# Designing a nanobody against GlpE

The target is the thiosulfate sulfurtransferase GlpE: MKTPHDLVLAAKQTVLEIPIDKAPAVIAQNDVLIDVREAEEFQSGHLPGAIHMSRGMLEFKLAANPQYQSRDLKITLYCKTSGRAALCAQSLKEMGYSHVSSIAGGFDAWQAAGFHVEKPVAPSFD

The starting nanobody, numbered sequentially like the target: EVQLVESGGGVVQPGGSLRLSCVASRITISNHLMAWYRQTPGNQRDWLATILGTVYLYYADSVKGRFTVSRDNAKNTVYLQMNSLRPEDTALYYCRDVNYNYWGQGTLVTVSS

Co-folded model of the target and the binder:
């Protein structure tokens, strides 16, 4: 029987994980930065410029949106640490995306490095 | 509207130097991930350098040691200092706010004798 940890270990053998000290350069070389965490995690703070597509919706949101359908799209993913993003990266490679990377240590590593974190602006209601 | 405006391009001889500027308007870029790229006709844009804050600097191998990225947050400006220029550095140079995917219109650099 396989555990979630076993699945993540297998995924990490086939996907490109980027160490945090290289992440800003990789983000600059890639087309889109995607936060695959849950909505409440994203609302509490995210990498600047990240768009939100939870792990449970990622494949479907990419397939449904013409601007993300090109398999040459250069994608950087991250989650809280590394597990969810590794599983996502493996899934996208199976869909034919040839330029997928994930950030090792995810949001926690970004924050620990002292890099800027952004929060979405809450809407104003009268 | 948000604008990034590159300047400082021109014609220079091999071995020469140029300093490019990228001034942002209607957006404050002081804590943004900013980057420089170049493009030759018929090719995709090539990444050259990235700056995060003032101390996290990243360079493509092709320009490392010759190009220096920096910023002046009081002027809302990012710079690319290009030294030891070569004919293969001839290109249209772009700056980009990587966080929000804003691009400048480019400044032309020509390196020829």

All structures and binding outcomes here are model predictions, and experiments might show something different.

## Round 1

Q: What do the binder changes Leu52Phe and Val98Thr do?

A: Computed binding goes down sharply, and no reliable pose emerges. In CDR2, Leu52 sits against the target's Pro24, Trp110 and Phe115, while Val98 in CDR3 meets its Ile27 and Ala28. Phenylalanine may crowd the first patch, or threonine may be too polar for the second.

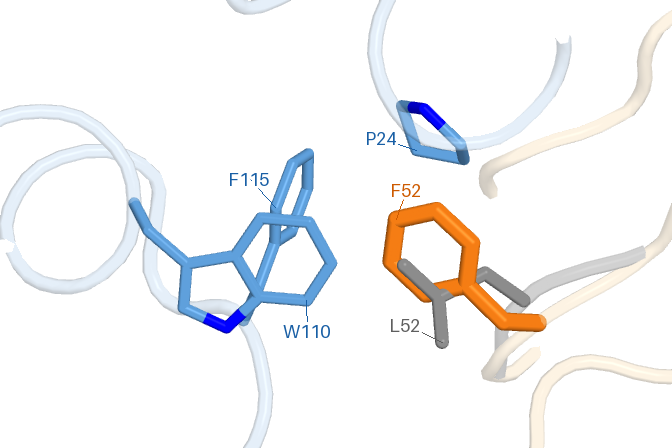
Leu52Phe overlaid on the earlier pose, with the old side chain gray, the new one orange and target Pro24, Trp110 and Phe115 blue. Only one of the repeated predictions is pictured each time, with dashes for its possible hydrogen bonds; some don't hold up in repeat predictions, and the text doesn't count them.

## Round 2

Q: How does the binder fare with Tyr56Glu and Tyr58Thr?

A: It scores far below the start and cannot be placed with confidence. Tyr56 covers target Phe115, while Tyr58 lies against target Pro24 and Ala25 and hydrogen-bonds to the Asp21 backbone. Smaller, polar replacements probably cover these nonpolar surfaces poorly.

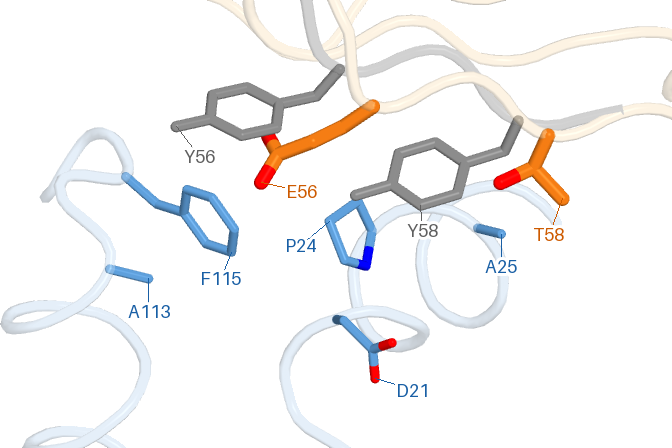
Tyr56Glu and Tyr58Thr with target Asp21, Pro24, Ala25 and Phe115.

## Round 3

Q: What about Tyr100Leu, in CDR3?

A: Computed binding goes up, making this the running best. Tyrosine's hydrogen bond to target Glu118 disappears, and leucine finds no lasting partner. Binder Leu33 shifts from target Ile27 to Pro48, and binder Val98 also leaves Ile27. These contacts do not readily explain the gain.

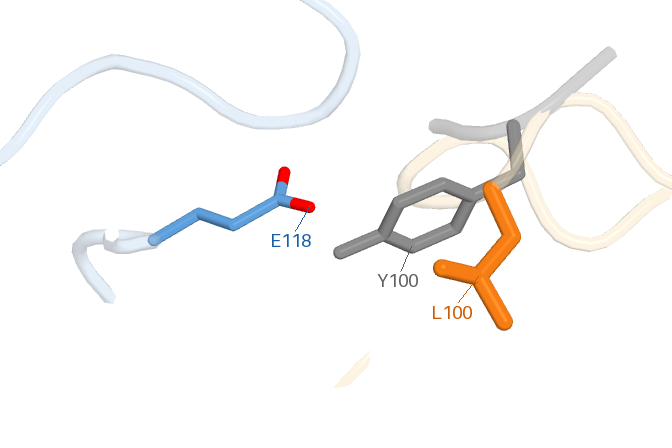
Tyr100Leu with target Glu118.

## Round 4

Q: How do Tyr58Glu and Leu100Arg affect the running best?

A: The variant is expected to be a stronger binder, and both changes carry forward. Arg100 forms a salt bridge with target Glu118, whereas Glu58 keeps only tyrosine's contact with target Ala25. Binder Leu33, Val55 and Tyr56 gain packing, though Thr50 loses some. The charge pair may help, but its effect is not isolated.

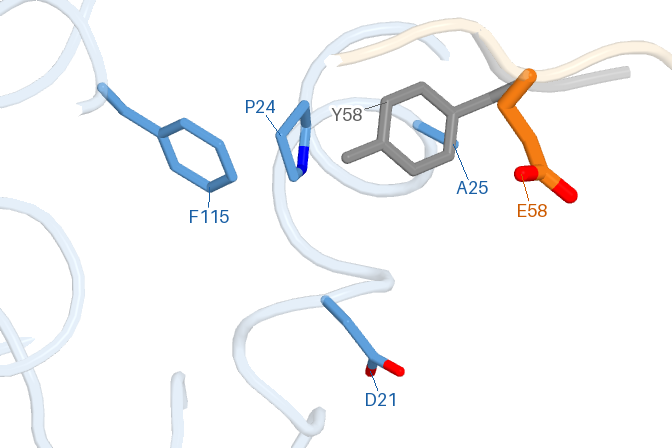
Tyr58Glu with target Asp21, Pro24 and Ala25.

## Round 5

Q: What follows from Leu52Gln and Tyr56Gly, both in CDR2?

A: The design scores far below the running best. Gln52 keeps target Phe115 but loses Pro24 and Trp110. Gly56 only grazes target Pro24 and Phe115, and tyrosine's hydrogen bond to the target's Ala25 backbone is gone. Thinner nonpolar packing is the likely cost.

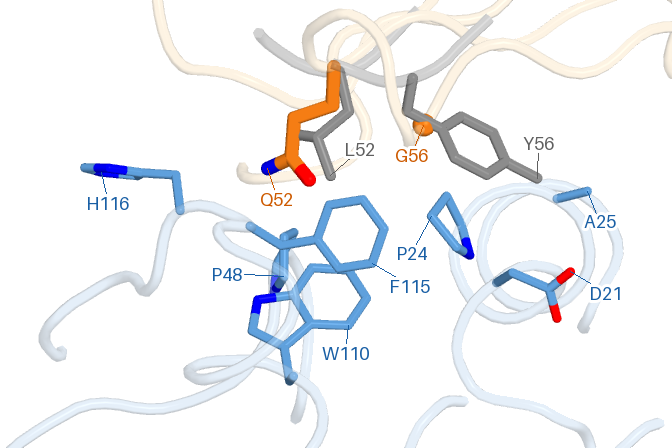
Leu52Gln and Tyr56Gly with target Pro24, Ala25, Trp110 and Phe115.

## Round 6

Q: What if CDR3 takes Val98Phe and Arg100Tyr?

A: Computed binding goes down steeply. Phe98 extends beyond target Ala28 to Ile27 and Pro48, and its backbone hydrogen-bonds to that of target Gly49. However, Tyr100 gives up the salt bridge, and binder Asn31 loses target His116. The larger ring may displace neighbouring contacts.

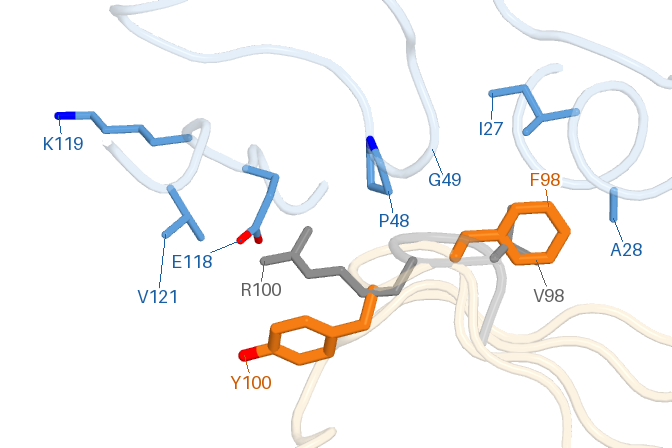
Val98Phe and Arg100Tyr with target Ile27, Ala28, Pro48, Gly49 and Glu118.

## Round 7

Q: How does the binder respond to Asn31Tyr with Tyr56Lys?

A: A much weaker binder is expected, with no dependable pose. Asn31, in CDR1, hydrogen-bonds to target His116, where tyrosine may be too bulky. Lysine replaces a ring resting on target Pro24 and Phe115 with a flexible, charged chain. Either change could be responsible.

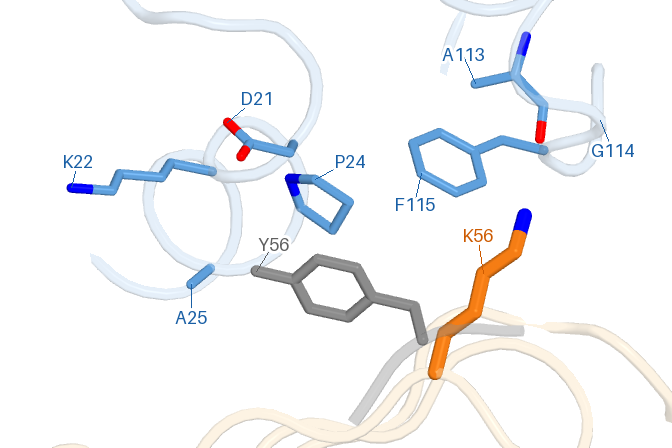
Tyr56Lys overlaid on the earlier pose, with target Pro24, Ala25 and Phe115.

## Round 8

Q: What is the effect of Leu52Lys and Asn99Asp?

A: The pair scores far below the running best, and its placement is uncertain. Lys52 would bring charge into leucine's nonpolar site at target Pro24, Trp110 and Phe115. Binder Asn99 lies against target Pro48 and Glu118, so aspartate might be repelled by the glutamate.

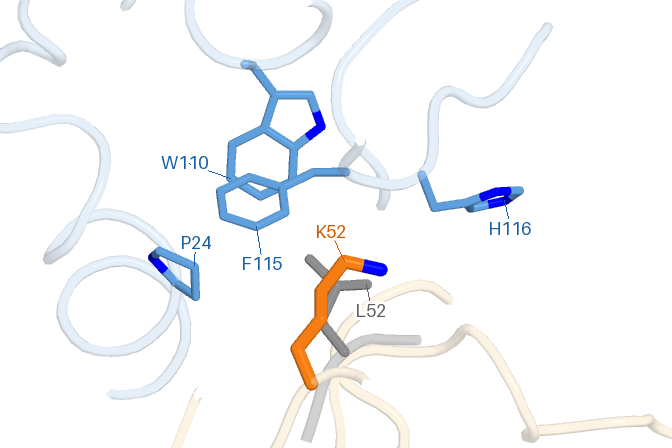
Leu52Lys with target Pro24, Trp110 and Phe115.

## Round 9

Q: What happens when Tyr56His accompanies Val98Phe?

A: Computed binding goes far down. His56 retains target Phe115 but not Pro24 or Ala25. Phe98 again broadens its reach, while binder Arg96 loses its hydrogen bond to the target's Ala28 backbone. Extra packing at one position apparently need not offset losses elsewhere.

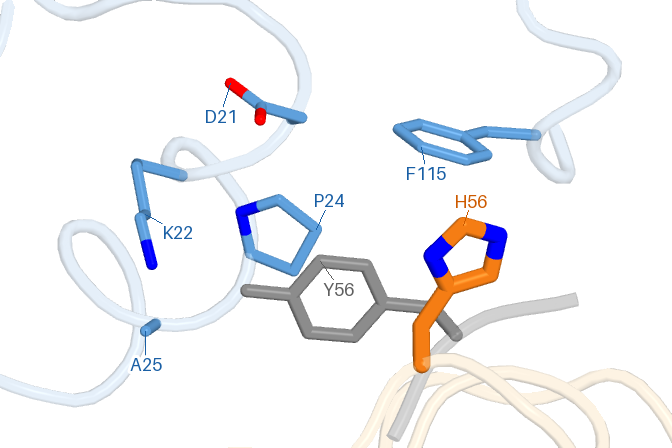
Tyr56His with target Pro24, Ala25 and Phe115.

## Round 10

Q: Where do Leu33Met and Arg96Ala leave the binder?

A: It scores far below the running best, without a convincing pose. Leu33, in CDR1, fits against target Pro24, Ile27 and Pro48, which flexible methionine may match less well. Alanine cannot supply arginine's side-chain hydrogen bond to the target's Ala28 backbone.

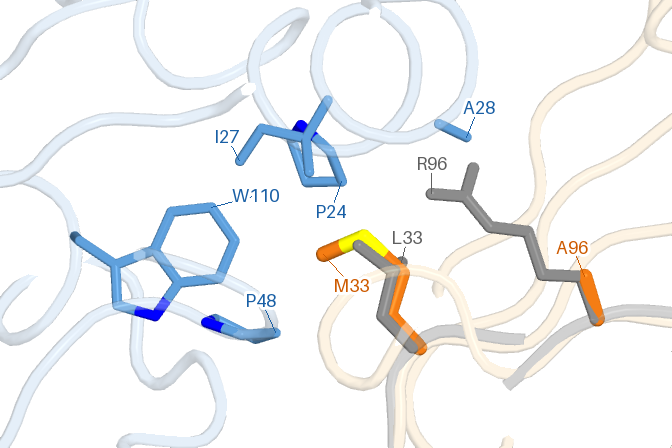
Leu33Met and Arg96Ala overlaid on the earlier pose, with target Pro24, Ile27, Ala28 and Pro48.

## Round 11

Q: What do Glu58Tyr and Arg100Ser do together?

A: The design scores above the running best and replaces it. Tyr58 regains target Pro24 and the hydrogen bond to the Asp21 backbone. Ser100 makes no persistent contact, but binder Asn99 now hydrogen-bonds to target Glu118. These gains plausibly outweigh the lost salt bridge.

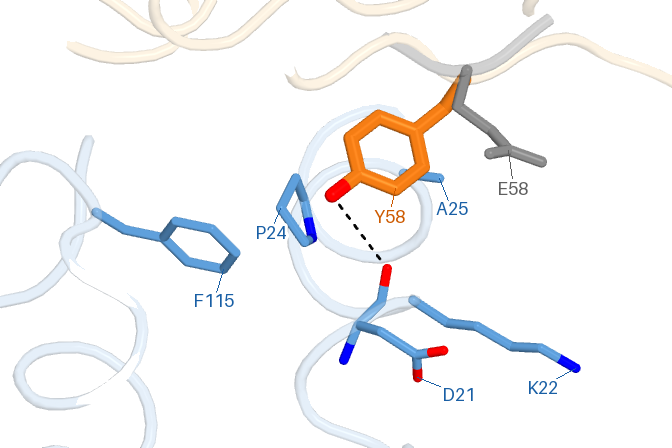
Glu58Tyr with target Asp21, Pro24 and Ala25.

## Round 12

Q: How does a variant with Tyr56Ile and Arg96Met compare?

A: It is expected to be a far weaker binder, and its pose is unresolved. In the running best, Tyr56 covers target Phe115 and hydrogen-bonds to the Ala113 backbone, while Arg96 bonds to the target's Ala28 backbone. Neither new side chain can donate such a bond, which may explain the drop.

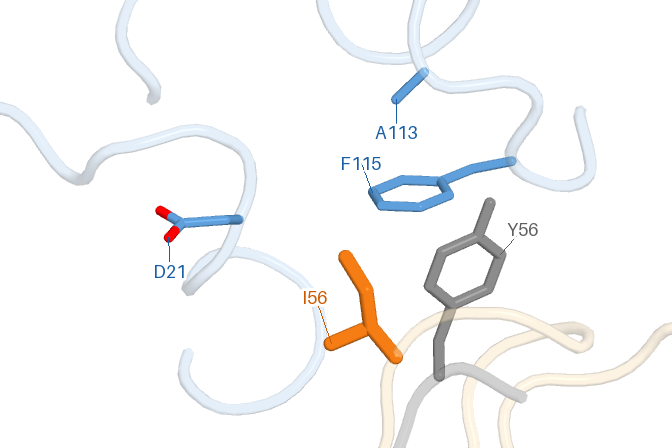
Tyr56Ile overlaid on the earlier pose, with target Ala113 and Phe115.

## Round 13

Q: And Leu52Ile with Arg96His?

A: Computed binding goes down heavily, leaving no trustworthy pose. Isoleucine branches closer to the backbone than leucine and may fit target Pro24, Trp110 and Phe115 differently. Histidine may be too short to reach target Ala28 as arginine does.

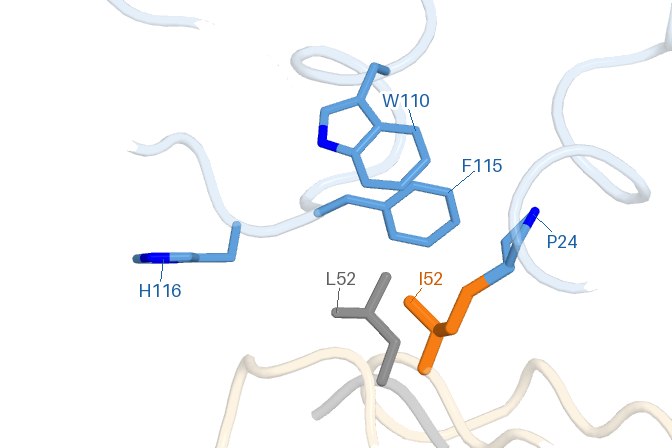
Leu52Ile with target Pro24, Trp110 and Phe115.

## Round 14

Q: What comes of Thr50Val in CDR2 and Asn99His in CDR3?

A: This variant scores far below the running best. Position 50 moves from target Pro24 to Ala28, and binder Leu33 and Leu52 also lose Pro24. His99 touches target Pro48 and Glu118 but lacks asparagine's hydrogen bond to the latter. Either loss could matter.

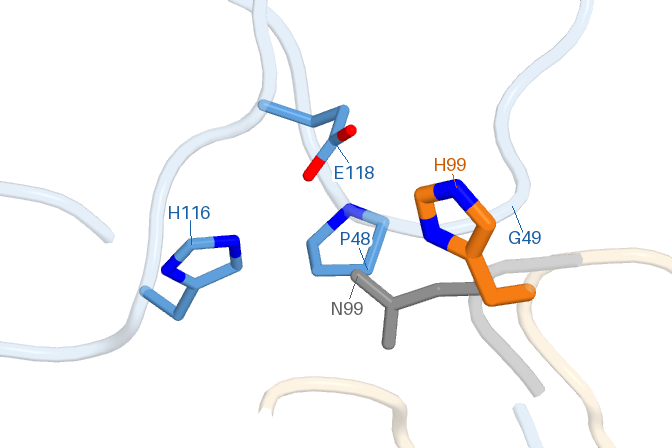
Asn99His with target Pro48, His116 and Glu118.

## Round 15

Q: What does Asn99His do alone?

A: Computed binding goes down sharply, so this change is damaging even without Thr50Val. His99 adds contact with target His116 but again loses the hydrogen bond to Glu118. Asparagine's compact amide probably has the more suitable geometry.

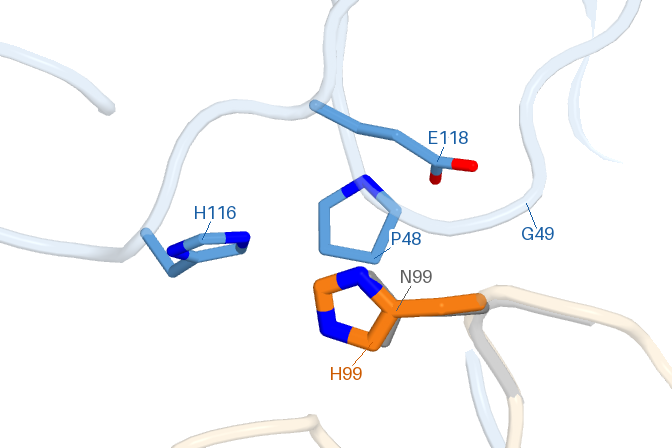
Asn99His with target Pro48, Gly49, His116 and Glu118.

## Round 16

Q: How do Tyr58Asp and Val98Tyr fare?

A: The result is expected to be a much weaker binder, with no well-defined pose. Aspartate removes the ring lying on target Pro24 and Ala25 and may repel its Asp21. Tyrosine may be too large for valine's place beside target Ala28.

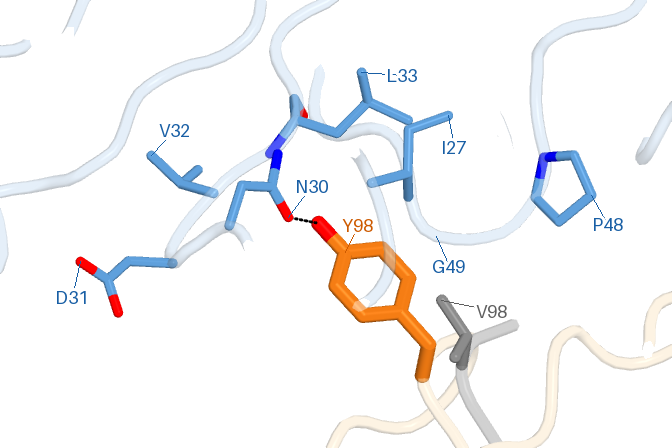
Val98Tyr with target Ile27, Pro48 and Gly49.

## What the predictions favor

The best design overall comes from round 11: EVQLVESGGGVVQPGGSLRLSCVASRITISNHLMAWYRQTPGNQRDWLATILGTVYLYYADSVKGRFTVSRDNAKNTVYLQMNSLRPEDTALYYCRDVNSNYWGQGTLVTVSS

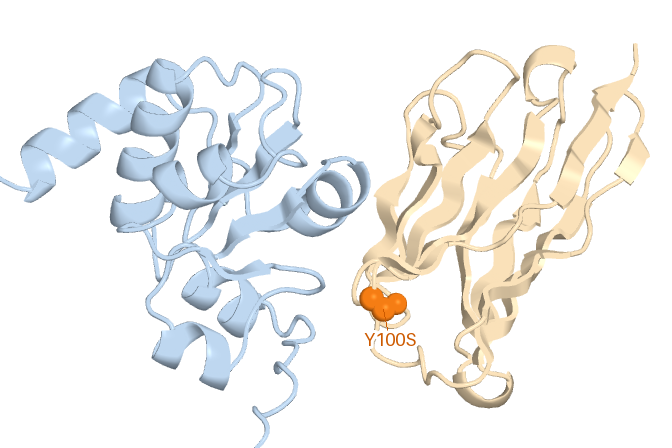
The whole final complex, with the target pale blue, the binder pale orange and the side chain that differs from the start as orange spheres.

This design has a confidently predicted interface and scores far above the start, yet differs only by Tyr100Ser. With everything else equal, serine scores above leucine, and leucine above tyrosine. Neither replacement steadily touches the target, so the benefit may be indirect, perhaps through the shape of CDR3.

The predictions favor nonpolar and aromatic cover: binder Leu33 and Leu52 around target Pro24, Tyr56 on target Phe115, Tyr58 on target Pro24 and Ala25, and compact Val98 on target Ala28. Binder Arg96 and Asn99 supply hydrogen bonds to the target's Ala28 backbone and Glu118, respectively, and binder Asn31 rests on target His116. The framework residues Tyr37 and Trp47 also make contact but are never varied.

The predictions argue against histidine at binder position 99. Less certainly, because the changes come in pairs, they disfavor polar residues at 52, large rings at 98 and replacing Tyr56 or Arg96. At position 100, they favor small, polar serine.